Side-chain replacements in a minibinder against a DUF234 domain-containing protein

The target is a DUF234 domain-containing protein from Thermotogota, possibly a single domain of it. The site comprises helical surfaces bearing nonpolar and acidic side chains, neighbouring strands, and lysine-bearing loops.

Target sequence: MVKKSYPVTERKGRRNSIYTLNDNFFEFWYRFVFPNKELIDMERIDVVLEEKIKPQMSTYLGNTFEQICREFLIRMNGLGKLPFVFERIGKWWGNNPIKKRQEEIDILAYSRDHALFAECKWQNKKAGLETLERLFERSSFFDFKYKYYAIFSKSGFTSELEEMASHAKNIMLYSTEEIEKA

Starting 70-residue minibinder: MPDDDLLWVYSGRRIRDEREERLLEEFVREEGGRVFVRDREDGKVLFLGFPEGMSDREIRRRYREWLRRR

Folding the sequences together gives this model.
Amino acid sequence: MVKKSYPVTERKGRRNSIYTLNDNFFEFWYRFVFPNKELIDMERIDVVLEEKIKPQMSTYLGNTFEQICREFLIRMNGLGKLPFVFERIGKWWGNNPIKKRQEEIDILAYSRDHALFAECKWQNKKAGLETLERLFERSSFFDFKYKYYAIFSKSGFTSELEEMASHAKNIMLYSTEEIEKA
Amino acid sequence: MPDDDLLWVYSGRRIRDEREERLLEEFVREEGGRVFVRDREDGKVLFLGFPEGMSDREIRRRYREWLRRR
């Protein structure tokens, strides 16, 4: 059973999924609606959309997508639909001493001997093998006996990546449709 | 195209030596696995598929022992 490694503080003690939805709605409203209320009140939603929302939409949706992917993995873990049961889940970051730069893993879910490394791509192009290569490289800082890789993509996957994953039991590709069906 | 039930891992670095590439491929096959190679400008990236889970440390240890016995 997945513990609440990232307990969401709610005033009424509601479940994480409920609080997360409220946070996303509040964040969108606070980021885009509240600062532009005068333009909206003057029925200039076209200006708000084109000048305030669209330029920042990719970043906002990317952060929200990562949260959606994390919640999906938590649900799948509770349903026993992953290759293993993880005990901890979160974002990871650390220095890459070889390239002398900080690296990030969008989602790292693990137990003692098993780890799932995931990347979340909210972009208009297909995710390719370069994404898997980066995940593999970052996972090399960890000495888990069983390593699994997941790529979540808004716009799907290249044929090369799909071919690699179709014959591997430790590489999983999740489209937005698959996230919705869970 | 692999049609087996392998656990894939990354070689951990670029392979620039054709002889080293062949040795790794032979080692992986003797361990019952397969290799997928992707060319890059700064060398090759090898993905190694094994029938059982192995940490990076264990793979390196087994490879070093295998090399000594050749």

All structures and effects of sequence changes are inferred by computation, not measured. Each trial alters the template, meaning the best design so far. Residues numbered up to 70 are the binder's, and all higher numbers are the target's.

Trial 1 makes L7N+S55I. L7, in the first strand, rests against K169 and N170, while loop residue S55 grazes F144 and K145. The variant is predicted to perform on par with the template, which stays. N7 loosens its contacts as I55 settles against K145, so the changes may offset each other. The R38–E133 salt bridge also disappears, at no evident net cost.

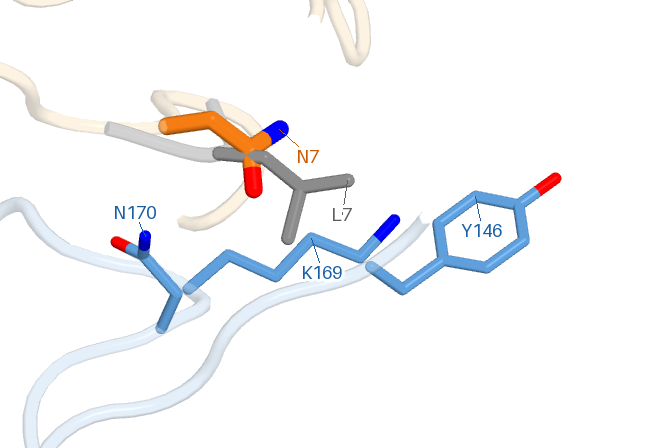
L7N beside Y146, K169 and N170, with the old side chain gray, the new one orange and target residues blue. In every panel, a dashed line is a polar contact in that particular model; some don't hold up in repeat predictions, and the text doesn't count them.

Trial 2 makes L7D+F36Y, again replacing the leucine beside K169, along with a second-strand phenylalanine lying on L129 and M164. With these replacements, the binder is expected to bind equally well, and the template is unchanged. D7 forms a salt bridge with K169, perhaps compensating for the more polar Y36, which only skims its nonpolar neighbours.

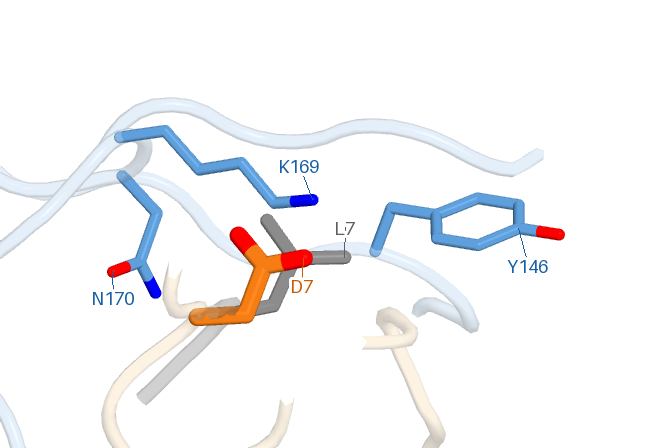
L7D near Y146, K169 and N170.

Trial 3 makes D3K+F47L. D3 brushes H167, and F47, in the third strand, contacts E133, F136 and M164. With both in place, the modelled target is engaged better, and the variant becomes the template. K3 remains peripheral, and L47 retains only F136. The smaller side chain may let the sheet sit more comfortably, but the contacts give no clear explanation.

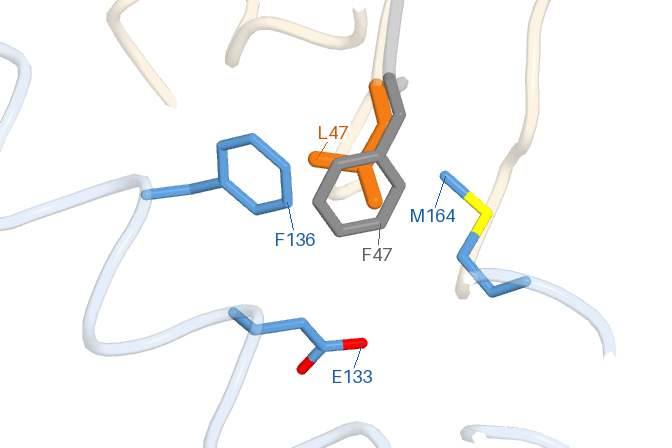
F47L with E133, F136 and M164.

Trial 4 makes D5M+L6A. Loop residue D5 leans on K169, and L6 hydrogen-bonds to that lysine backbone to backbone. The predicted consequence for complex formation is a large loss, and the pair is discarded. No reliable placement emerges. Removing a negative charge near lysine may hurt, as may alanine's weaker preference for strands.

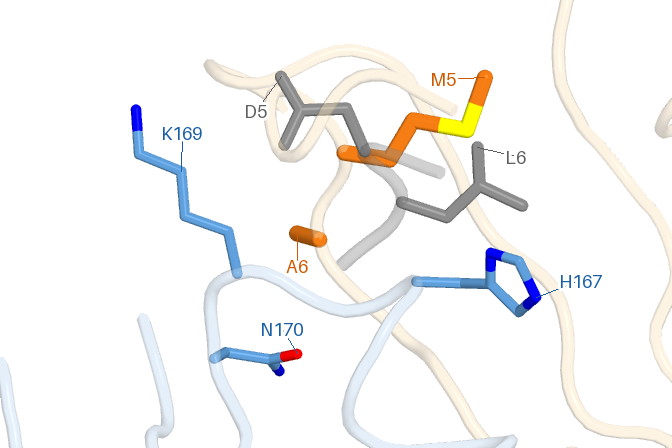
D5M+L6A near H167, K169 and N170.

Trial 5 makes W8M+S55E. W8, in the first strand, lies against F136, M164 and A168 and forms a hydrogen bond with N170, whereas S55 has only glancing contacts. Predicted engagement fades sharply, so the template stands. The binder's position becomes uncertain, plausibly because flexible methionine reproduces neither tryptophan's broad face nor its ring NH, although S55E could contribute.

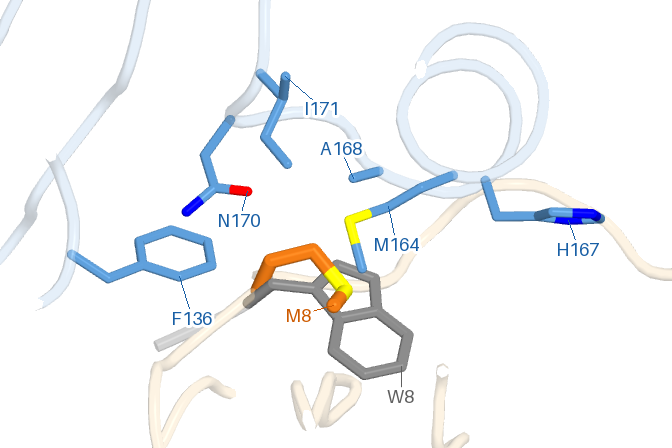
W8M among F136, M164, A168 and N170.

Trial 6 makes V9I+G53A. V9, in the first strand, just reaches F136, and loop residue G53 just reaches Y146. The variant performs far better in prediction and becomes the template. The binder shifts: I9 nestles among F136, M164, H167, A168 and I171, with a backbone hydrogen bond to N170, and A53 meets Y146. The strand appears to slide by a residue, placing I9 in the nonpolar pocket that held W8. Either added contact could underlie the gain.

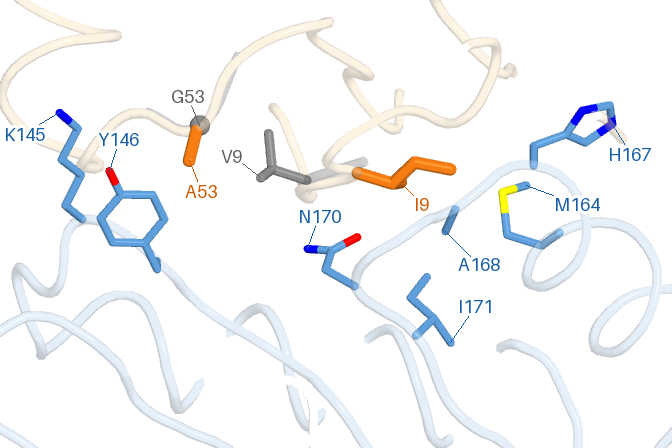
V9I+G53A near Y146, M164, A168 and I171, with the old binder laid onto the new pose.

Trial 7 makes L6F+M54R. L6 now lies along H167, A168 and K169, while loop residue M54 grazes K145. The binder is expected to bind far worse, and neither replacement is kept. The pose moves, F6 holds only H167, R54 finds no lasting partner, and L7 loses its backbone bonds to H167 and K169. The ring may disturb strand pairing, or K145 may repel the arginine.

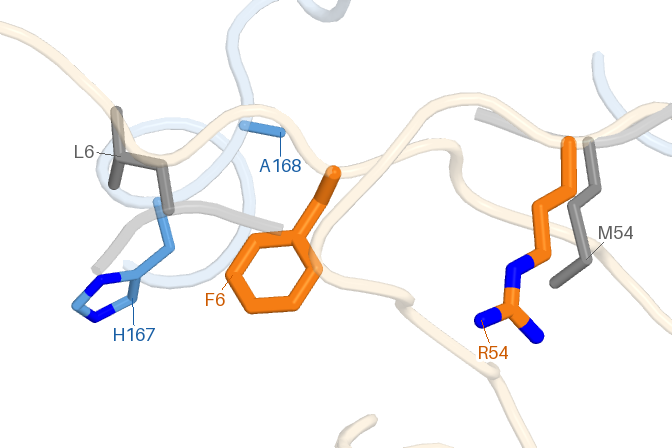
L6F+M54R with H167 and A168, the old binder laid onto the new pose.

Trial 8 makes L6Y+S11V, changing the same leucine and a loop serine at the fringe of F136. The modelled target is engaged worse than by the template, which is retained. Y6 keeps H167 and K169 but not A168, V11 adds little, and I9 loses H167. Again, an aromatic ring seems to fit here less closely than leucine.

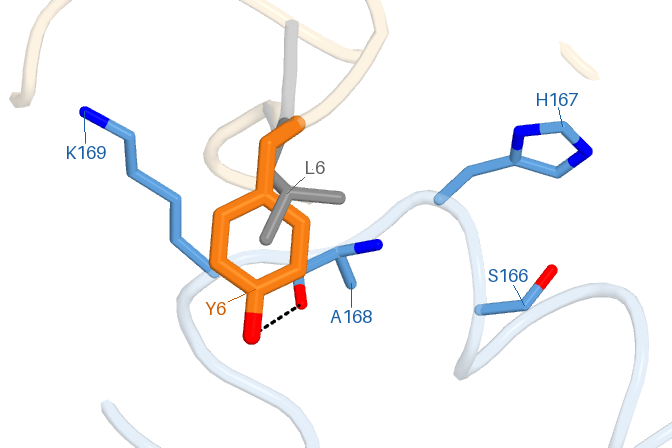
L6Y beside H167, A168 and K169.

Trial 9 makes I9E+R34Y. I9 occupies the pocket, and R34, in the second strand, brushes H167. The computed result is a large loss, and both are dropped. The complex has no dependable arrangement. Burying a carboxylate among nonpolar groups is the likeliest cause, though R34Y is not tested separately.

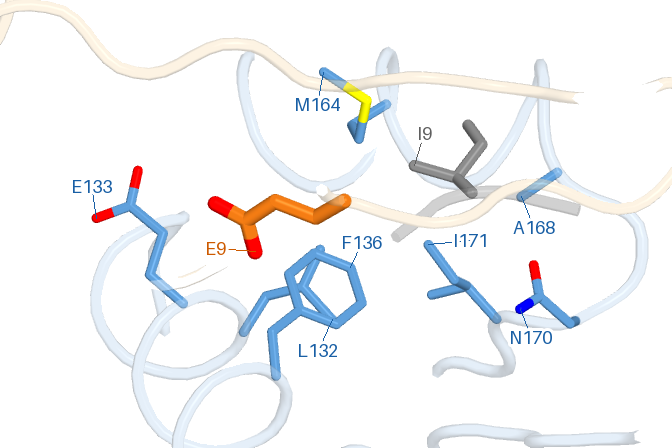
I9E near F136, M164 and I171, with the variant laid onto the earlier design's pose.

Trial 10 makes L6M+R57P. L6 contacts H167 through K169, and R57, in the second helix, holds D143 through a salt bridge and a backbone hydrogen bond. Predicted engagement weakens, leaving the template in place. M6 preserves leucine's contacts, whereas P57 has no stable ones. Suspicion therefore falls on proline, which lacks both the charge and a backbone NH.

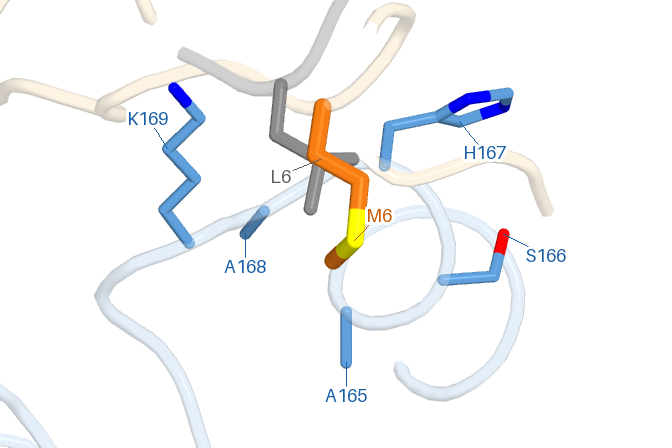
L6M alongside H167, A168 and K169.

Trial 11 makes L7Y+R38Q. L7 pairs its backbone with H167 and K169, while R38, in the second strand, touches L129 and forms salt bridges with E133 and E160. Predicted performance matches that of the template, which stays. The pose shifts, L6 takes over the pairing, Y7 lies on K169 and N170, and Q38 still touches E133. The R38 salt bridges thus seem dispensable, at least alongside Y7.

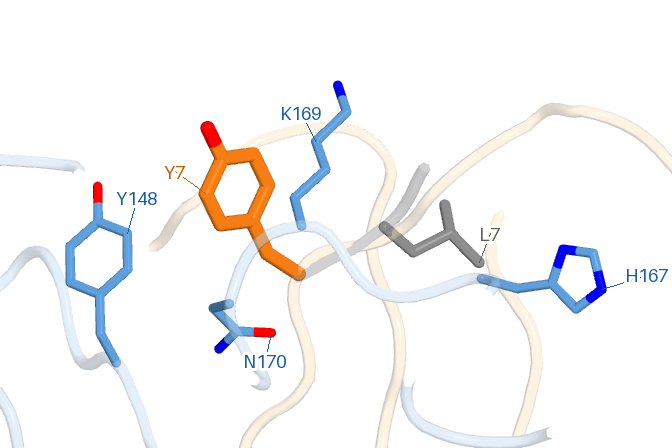
L7Y near Y148, K169 and N170.

Trial 12 makes L7F+S55E, replacing the backbone-paired leucine and a serine now resting on D143. The binder is expected to bind better, and this variant becomes the template. In a shifted pose, F7 meets Y146, Y148 and N170, E55 meets K145 and Y146, and W8 occupies the pocket again. Aromatic contacts and an acid near lysine are both plausible benefits. The tolerance of E55 here also points toward W8M as the problem in trial 5.

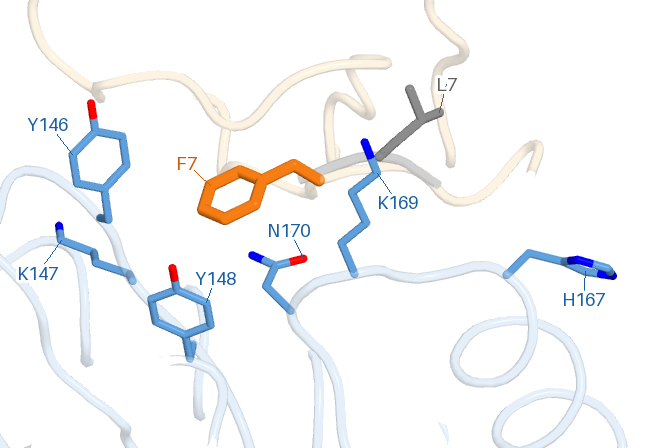
L7F with Y146, Y148 and N170.

Trial 13 makes R38H+L47F. R38 touches L129 and forms a salt bridge with E133, and L47 rests on F136. The modelled target is engaged far worse, and the pair is set aside. H38 keeps only L129. F47 reaches L132, E133, F136 and M164, but W8 loses F136 and F7 loses Y146, suggesting that the larger ring crowds its neighbours.

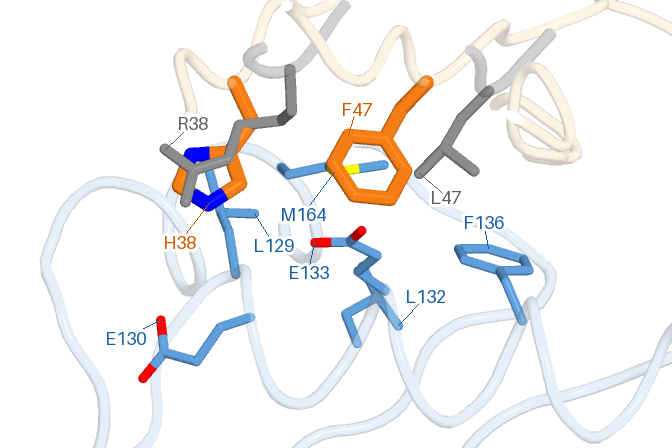
R38H+L47F near L129, E133, F136 and M164.

Trial 14 makes R38H+E55T, changing that arginine and the glutamate against K145 and Y146. The predicted effect is a large loss, so the template holds. H38 hydrogen-bonds to E133 without a salt bridge, and T55 trades Y146 for D143. Since glutamine was tolerated at position 38, lost charge is an incomplete explanation; histidine's shape or E55T may matter.

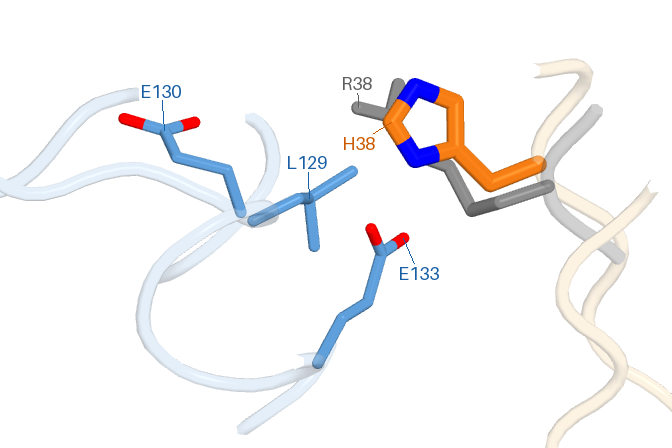
R38H beside L129 and E133.

Trial 15 makes W8N+R38H, replacing the tryptophan in the pocket and the arginine at E133. Predicted engagement falls steeply, and neither is carried forward. No trustworthy pose is found. Small, polar asparagine probably leaves the pocket unfilled, though H38 may share responsibility.

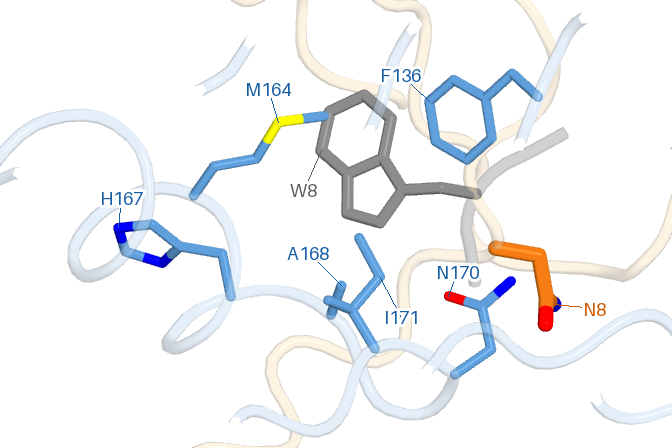
W8N among F136, M164, A168 and I171.

Trial 16 makes W8N+L47F, changing two residues that both touch F136. The variant is predicted to perform far worse, and the template remains. The binder moves and N8 leaves the pocket for K169. F47 contacts E133, F136 and M164, but apparently cannot stand in for tryptophan.

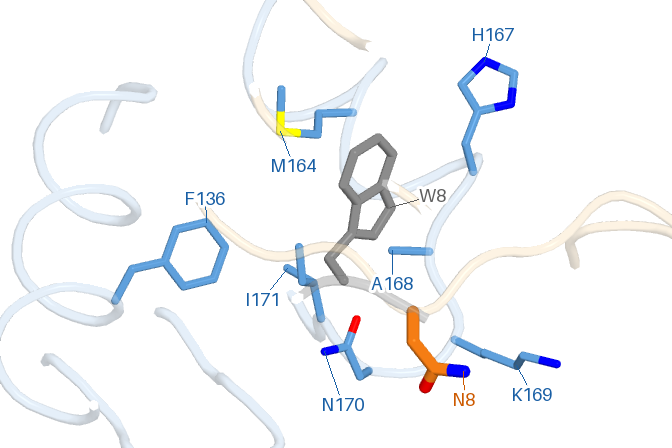
W8N near F136, M164, K169 and N170.

The best design overall comes from trial 12 and carries D3K+L7F+V9I+F47L+G53A+S55E. It is predicted to bind far better than the starting design, with a confidently modelled interface.

Final sequence: MPKDDLFWIYSGRRIRDEREERLLEEFVREEGGRVFVRDREDGKVLLLGFPEAMEDREIRRRYREWLRRR

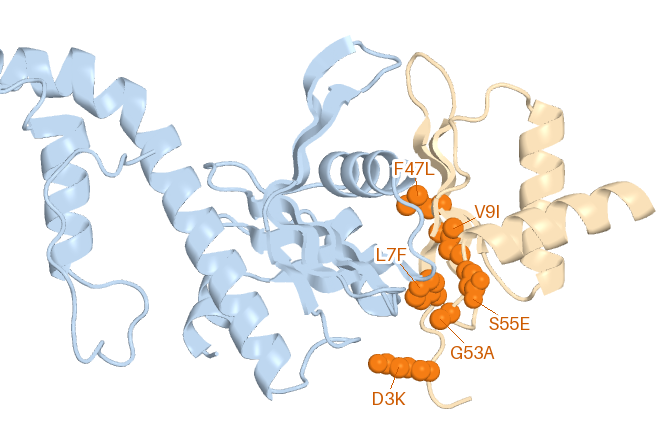
The final complex, with the target pale blue, the binder pale orange and side chains that differ from the start as orange spheres.

For this target, the predictions favor a first strand paired with the backbone of H167 and K169, and a large hydrophobic side chain in the pocket formed by F136, M164, A168 and I171. W8 fills it in the final design, as I9 does in an earlier pose. Around this core, they favor leucine at 6 and 47, phenylalanine at 7 against Y146 and Y148, and alanine at 53 against Y146, while Y10 and F36 cover the target's helices. The favored design also places arginines at 14, 38 and 40 toward E137 and E133, and acids at 5, 55 and 56 near K169, K145 and K147, although individual salt bridges can be expendable.

The predictions argue against small or polar residues in the pocket, aromatic rings at 6, histidine at 38, phenylalanine at 47 and proline at 57. Because every trial joins two replacements, these preferences remain inferences about each single position.